The target was a radical SAM protein from Bacillales, or possibly one domain of it: MSNYFHYVERLGIEIPVLDVDWEAYPSEVRVEILLRWEQIRGAIPDRIMKLEASIIYKQNQLDREDDFPTSCRLNSEIADLASIINDLHLWFRVNQDLESKTHH

The starting binder was an 81-residue minibinder: MSREERRRRREEEREEYEELFGENVKQVGDILEVYRQFAEELEEDDEDSEFEKYLAEFFGSILPTLIKQLIKLLQFLIKLA

Computed backbone of the complex, before any changes:
Amino acid sequence: MSNYFHYVERLGIEIPVLDVDWEAYPSEVRVEILLRWEQIRGAIPDRIMKLEASIIYKQNQLDREDDFPTSCRLNSEIADLASIINDLHLWFRVNQDLESKTHH
Amino acid sequence: MSREERRRRREEEREEYEELFGENVKQVGDILEVYRQFAEELEEDDEDSEFEKYLAEFFGSILPTLIKQLIKLLQFLIKLA
Repeated sequence: MSNYFHYVERLGIEIPVLDVDWEAYPSEVRVEILLRWEQIRGAIPDRIMKLEASIIYKQNQLDREDDFPTSCRLNSEIADLASIINDLHLWFRVNQDLESKTHH
Repeated sequence: MSREERRRRREEEREEYEELFGENVKQVGDILEVYRQFAEELEEDDEDSEFEKYLAEFFGSILPTLIKQLIKLLQFLIKLA
């Protein structure tokens, strides 16, 4: 398990967390980080699709729901899932050089 | 249960519902903003991925449903008053 990744429970994946500028890492370490990140990135589309399926499921429940607090929670859960999908999408676009810090 | 206690319980329930509704309005507003940013980014990029277009369409499809539920909830709140 690499020291360069942190599991984010909300997203359900590991995210790169770099403690120095990308250029400061030895080339062997940079290759390791990029390979690991590509593995994690490759799982993002499947995870997004599962979240979309959850949204659709909750929308169907909401169509039949008559209880006010339950309806609010379902609609809120749908909105939160959509927010998670957006966060995952943004991470999916992260460029492979993984710049984490400004120049010092 | 006394008449005063029943009235107080109804008032507390209405206040709880209004708070839940307000939170939901804010969340739906946040998703609307996400969708607006998607639309702006797609307009500016010539080489949008098919995946980004797929996500923008998905967000566009769920927003009307989220808003429809807010309207339904608001109509319920009006009846409680």

The site was a helical surface of the target, with nonpolar patches around Ile48, Ile55, Phe68 and Ile78 and polar residues such as Glu52, Gln59, Asn75, His89 and Arg93. The binder met it with two helices. All structures and outcomes described here were computed, and none was measured in the laboratory.

## Design 1: Phe38Asn/Phe58Tyr

In the starting binder, Phe38 on helix 1 lay against target His89, and Phe58 on helix 2 against target Glu52 and Ile55. With both replaced, the modelled interface deteriorated. Asn38 hydrogen-bonded to target Asn86 and His89, while Tyr58 lost Ile55. The new bonds may not have repaid the lost nonpolar packing.

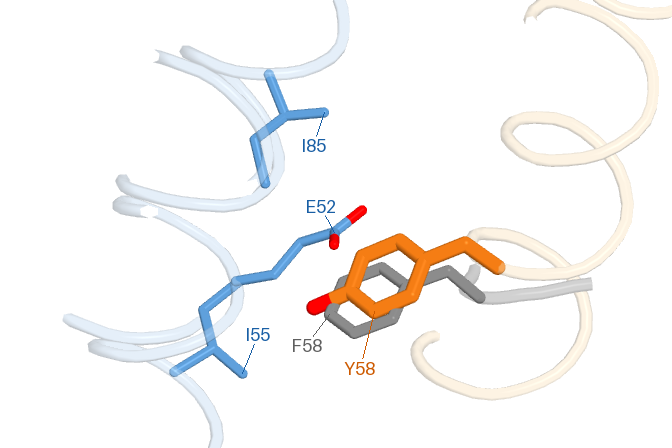
Phe58Tyr near target Glu52, Ile55 and Ile85, with the old side chain gray, the new one orange and target residues blue. Each close-up shows one of several predicted models, with close polar atoms joined by dashes; the text counts only contacts that most of the models share.

## Design 2: Asn24Phe/Phe58Ile

Asn24 on helix 1 had hydrogen-bonded to target Asn75, and Phe58 had touched target Glu52 and Ile55. The predicted effect was strongly negative. Phe24 still met Asn75 but could not hydrogen-bond, and Ile58 kept only Glu52. Neighbouring Gln27 lost its bond to target Ser76, suggesting that the ring disturbed a polar patch.

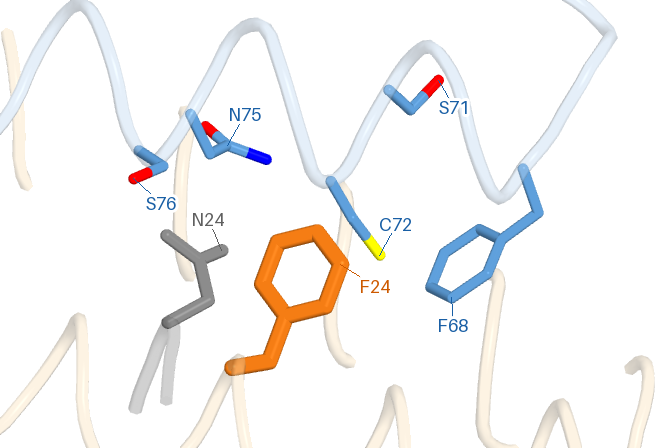
Asn24Phe beside target Cys72, Asn75 and Ser76.

## Design 3: Ile62Met/Leu77Ile

On helix 2, Ile62 had contacted target Ile55 and Gln59, and Leu77 target Phe68. Predicted binding was essentially unchanged, so the starting design was kept. Met62 exchanged Gln59 for target Ala82, and Ile77 stayed on Phe68. Both mutations preserved hydrophobic character, which probably explains the tolerance.

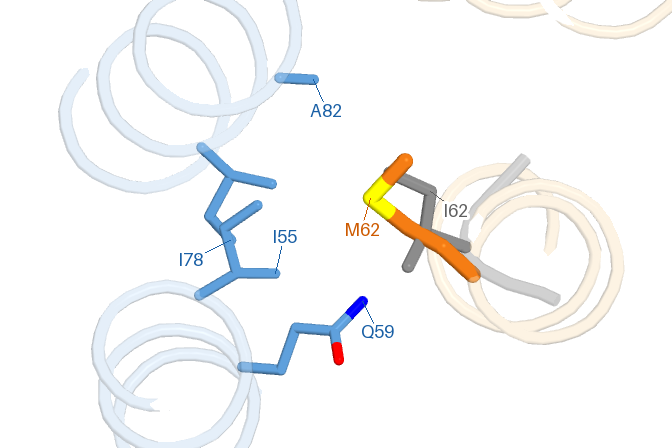
Ile62Met among target Ile55, Gln59, Ile78 and Ala82.

## Design 4: Glu52Leu/Phe58Ile

Binder Glu52 on helix 2 had rested against target His89, and Phe58 against target Glu52 and Ile55. The modelled interface improved, making this the best design so far, and both mutations were carried forward.

Leu52 only grazed His89 and Ile58 kept target Glu52, while binder Leu55 reached target Ile48 and Thr65 hydrogen-bonded to target Gln59. Helix 2 may have settled more favorably, though neither mutation could be credited alone. Since Ile58 was acceptable here, Phe24 became the likelier liability in design 2.

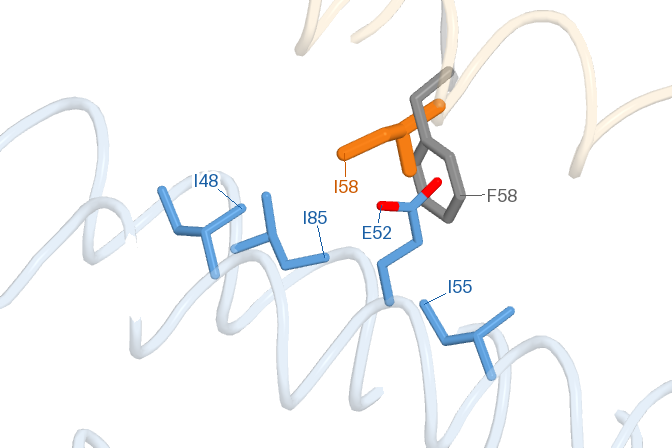
Phe58Ile near target Ile48, Glu52, Ile55 and Ile85.

## Design 5: Gln27Leu/Leu66Ser

Gln27 on helix 1 had touched target Ala79 and hydrogen-bonded to Ser76, while Leu66 on helix 2 lay against target Asn75 and Ile78. Predicted binding was sharply reduced, and the binder could not be placed reliably. Removing a hydrogen-bonding group and a central hydrophobic side chain together was a plausible cause.

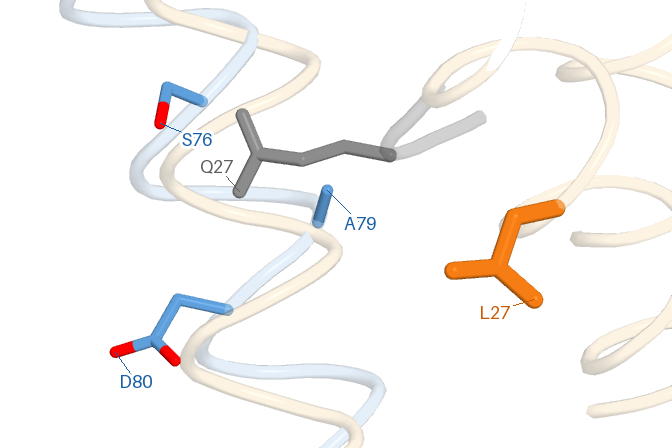
Gln27Leu, laid onto the earlier design's pose, near target Ser76, Ala79 and Asp80.

## Design 6: Ser61Leu/Ile62Ser

Midway along helix 2, Ser61 had brushed target Gln59, and Ile62 had contacted target Ile55. The modelled interface deteriorated severely, leaving no trustworthy arrangement of the complex. Ser62 may have left a nonpolar surface uncovered, and Leu61 may have crowded Gln59.

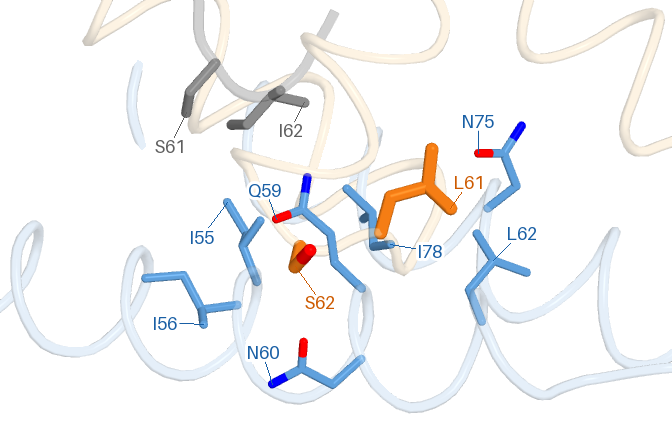
Ser61Leu/Ile62Ser, laid onto the earlier design's pose, near target Ile55, Gln59 and Ile78.

## Design 7: Phe21Val/Lys72Arg

Phe21 on helix 1 had made marginal contact with target Phe68 and Cys72, and Lys72 on helix 2 had bonded to the backbone of target Glu65. The predicted effect was neutral, and design 4 was retained. Val21 met Phe68, and Arg72 bonded to target Ser71 instead, apparently trading one polar contact for a comparable one.

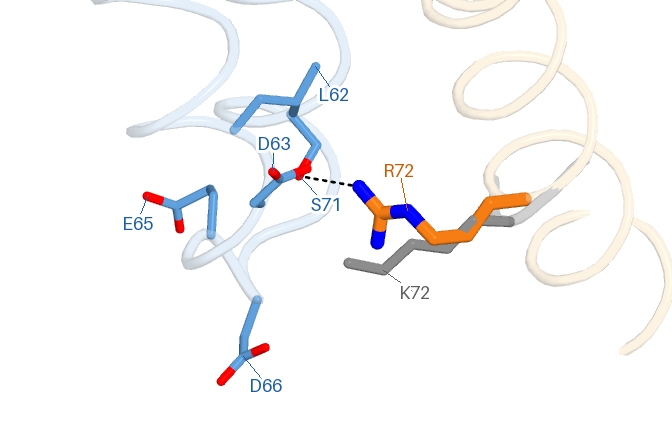
Lys72Arg near target Glu65, Asp66 and Ser71.

## Design 8: Phe38Ser/Phe51Met

Phe38 had covered target His89, and Phe51 on helix 2 had contacted target Pro45, Ile48 and Phe92. Predicted binding was reduced. Met51 kept the same partners, but Ser38 left His89 for a hydrogen bond to target Asn86. As in design 1, a small polar residue seemed a poor substitute for the ring at 38.

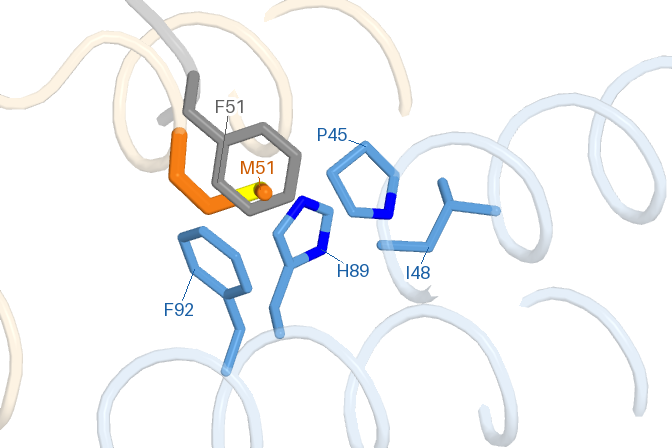
Phe51Met among target Pro45, Ile48, His89 and Phe92.

## Design 9: Gln27Gly/Leu66Gln

Gln27 had engaged target Ser76 and Ala79, and Leu66 target Asn75 and Ile78. The predicted effect was strongly negative, with no dependable placement of the binder. Glycine removes the side chain and tends to destabilize helices, while glutamine puts a polar group beside Ile78. Either could have been responsible.

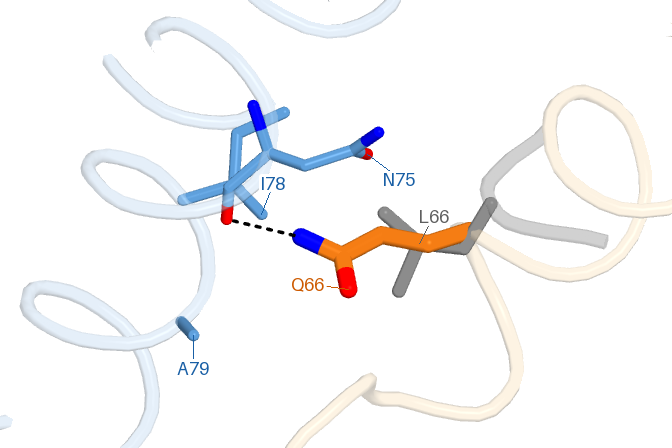
Leu66Gln near target Asn75, Ile78 and Ala79.

## Design 10: Asn24Gln/Ile31Val

Asn24 had hydrogen-bonded to target Asn75 and the Cys72 backbone, and Ile31, further along helix 1, had touched target Ala79, Ala82 and Ser83. Predicted binding improved, and this became the best design so far, with both mutations carried forward.

The new residues touched the target only lightly, and Gln27 lost its bond to target Ser76. On helix 2, however, Ile62 reached target Ile78, Leu66 met Ala79, and Ser61 gained a backbone hydrogen bond with Gln59. Looser contact from helix 1 may have let helix 2 seat better.

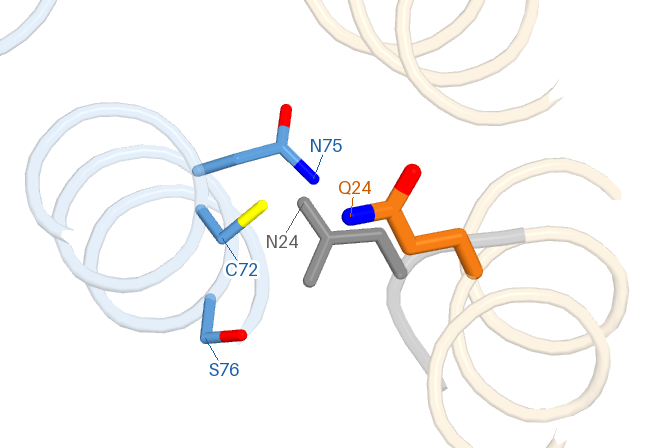
Asn24Gln beside target Cys72, Asn75 and Ser76.

## Design 11: Leu20Phe/Leu55Ile

Leu20 on helix 1 had rested on target Cys72, and Leu55 on helix 2 had spanned target Ile48 and His89. The modelled interface deteriorated. Phe20 kept Cys72, but binder Ile55 lost Ile48. Isoleucine branches closer to the backbone than leucine and may have fitted less well.

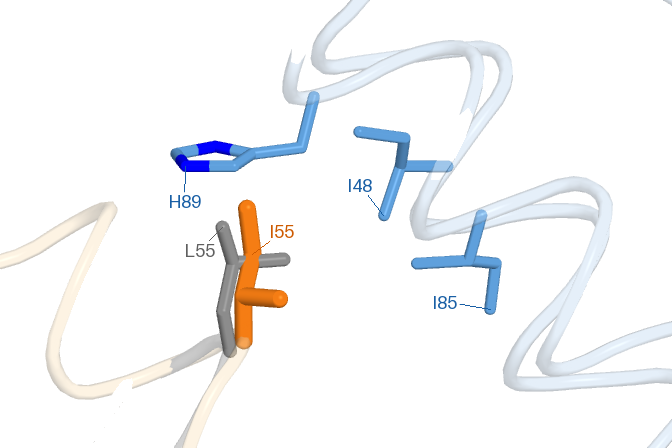
Leu55Ile near target Ile48, Ile85 and His89.

## Design 12: Val28Ser/Leu55Ile

Val28 on helix 1 had no lasting target contact, whereas Leu55 had touched target Ile48 and His89. The predicted effect was negative. Ser28 also stayed clear of the target, and binder Ile55 met Ile48 and Ile85 but lost His89. In neither design did isoleucine span both of leucine's partners, although Ser28 could also have weakened its helix.

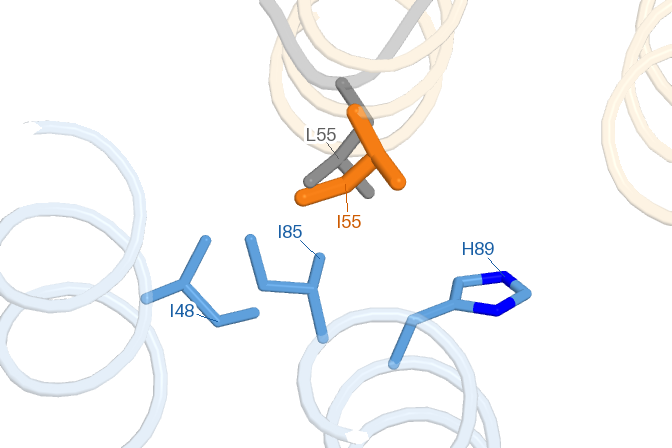
Leu55Ile beside target Ile48, Ile85 and His89.

## Design 13: Phe51Asp/Thr65Ile

Phe51 had lain against target Pro45 and Ile48, and Thr65 had hydrogen-bonded to target Gln59. Predicted binding fell steeply. Asp51 merely skimmed target Phe92, and Ile65 touched Gln59 without bonding, while Ser61 lost its bond there too. A charge at a nonpolar patch and the lost hydrogen bonds probably both contributed.

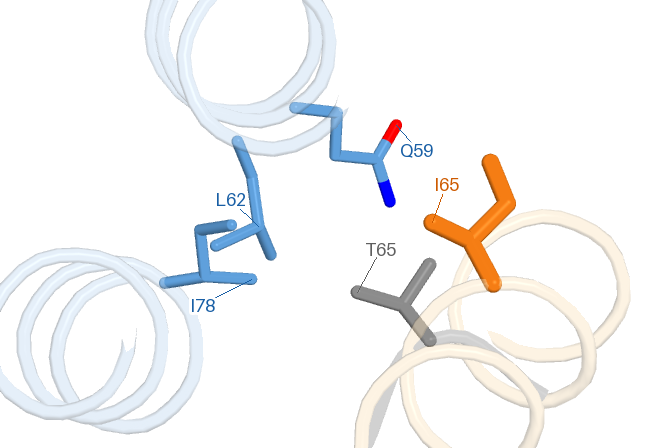
Thr65Ile near target Gln59, Leu62 and Ile78.

## Design 14: Phe51Tyr/Leu66Lys

Phe51 had contacted target Pro45 and Ile48, and Leu66 target Ala79. The modelled interface deteriorated. Tyr51 left Pro45 and hydrogen-bonded to target His89, and Lys66 shifted to target Asn75. The added bond apparently did not offset the cost of a charge at a nonpolar position.

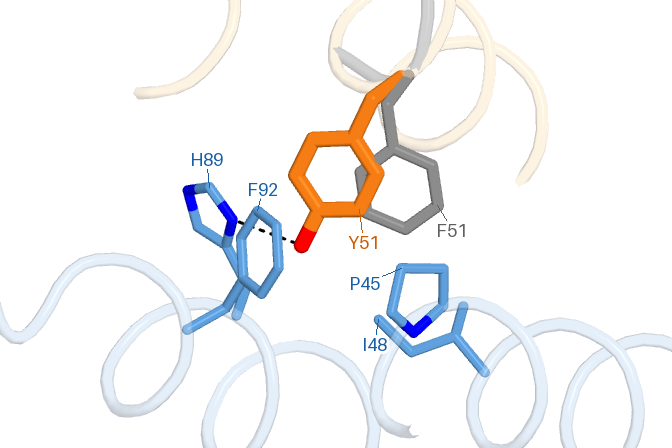
Phe51Tyr among target Pro45, Ile48, His89 and Phe92.

## Design 15: Ser61Thr/Leu66Phe

Ser61 had shared a backbone hydrogen bond with target Gln59, and Leu66 had sat against target Ala79. The predicted effect was strongly negative. Thr61 lost the bond, while Phe66 touched both Ile78 and Ala79. Extra bulk at either position may have unseated helix 2.

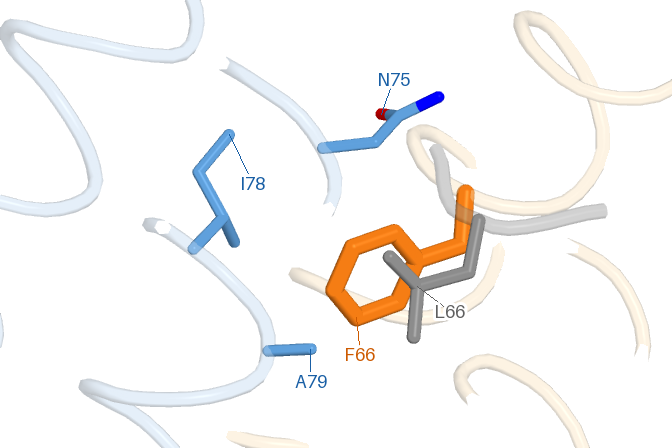
Leu66Phe near target Asn75, Ile78 and Ala79.

## Design 16: Lys72Arg/Phe76Tyr

Near the end of helix 2, Lys72 had grazed target Phe68, and Phe76 had lain against it. Predicted binding was about the same, and design 10 was retained. Both new residues contacted Phe68, suggesting that this edge accepted chemically similar replacements.

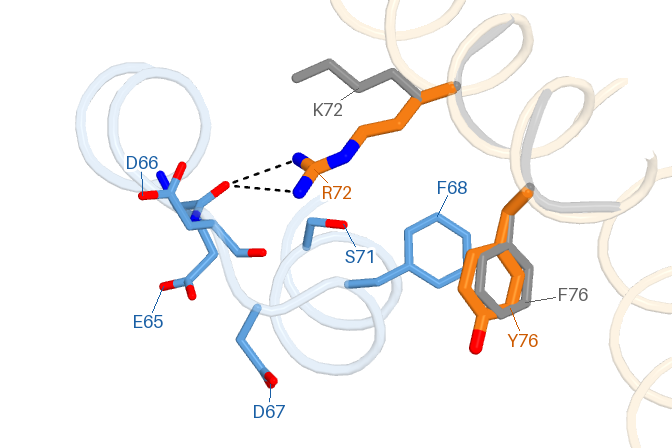
Lys72Arg/Phe76Tyr near target Glu65, Phe68 and Ser71.

## Design 17: Glu41Leu/Ser61Val

Glu41 on helix 1 had formed a salt bridge with target Arg93, and Ser61 a backbone hydrogen bond with target Gln59. Predicted binding was reduced. Leu41 touched Arg93 but could not pair with its charge, and Val61 lost the hydrogen bond. Either loss could account for the decline.

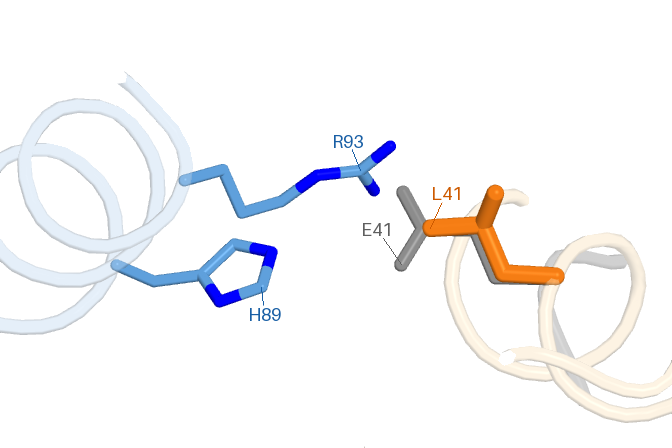
Glu41Leu beside target His89 and Arg93.

## Design 18: Leu20Ala/Tyr54Asp

Leu20 had touched target Cys72, while Tyr54 on helix 2 had lain against target Met49 and hydrogen-bonded to target Glu52. The modelled interface deteriorated greatly. Neither new residue held a steady contact. Alanine was probably too short, and aspartate may have been repelled by Glu52.

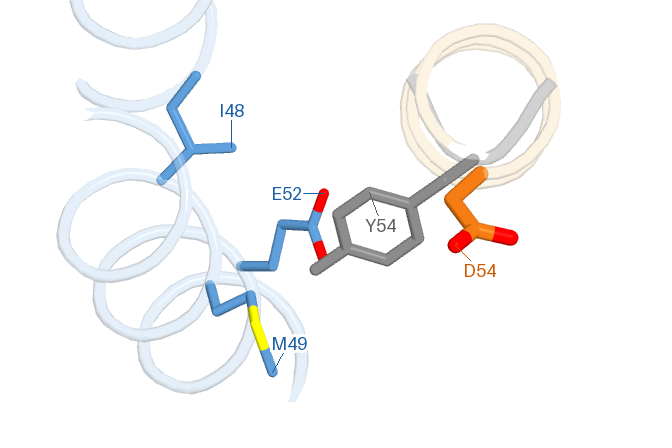
Tyr54Asp near target Ile48, Met49 and Glu52.

## What the predictions favor

The best overall was design 10, which carried Asn24Gln/Ile31Val/Glu52Leu/Phe58Ile and had a confidently modelled interface, with predicted binding greatly improved over the start: MSREERRRRREEEREEYEELFGEQVKQVGDVLEVYRQFAEELEEDDEDSEFLKYLAEIFGSILPTLIKQLIKLLQFLIKLA

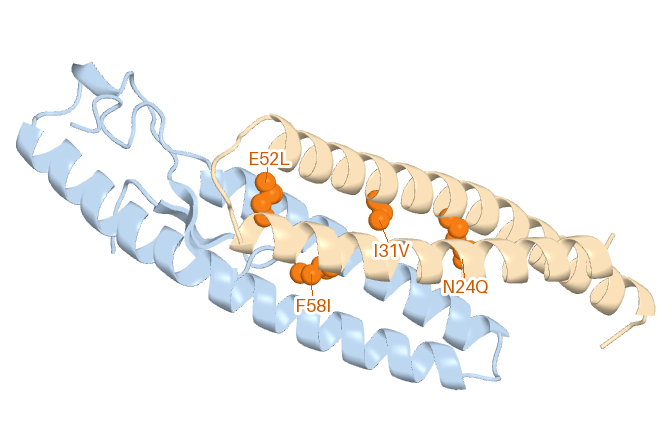
The final complex, with the target pale blue, the binder pale orange and side chains that differ from the start as orange spheres.

Because mutations came in pairs, preferences at single positions remained inferences. The predictions favored a hydrophobic stripe along binder helix 2: Phe51 against target Pro45 and Ile48, Leu55 between Ile48 and His89, isoleucine or methionine at 62 near Ile55, and Leu66 at Ala79. Binder Phe59, never varied, covered target Ala82 and Ile85. On helix 1, they favored Leu20 at target Cys72, Gln27 at Ala79 and Phe38 at His89.

The favored polar contacts were binder Glu41 with target Arg93, Tyr54 with target Glu52, and Ser61 and Thr65 with target Gln59. Binder positions 72, 76 and 77, near target Phe68, tolerated conservative changes. The predictions argued against small polar residues at binder positions 38 and 62, aspartate at 51 or 54, phenylalanine at 24, anything larger than serine at 61, and polar or bulkier replacements for Leu66.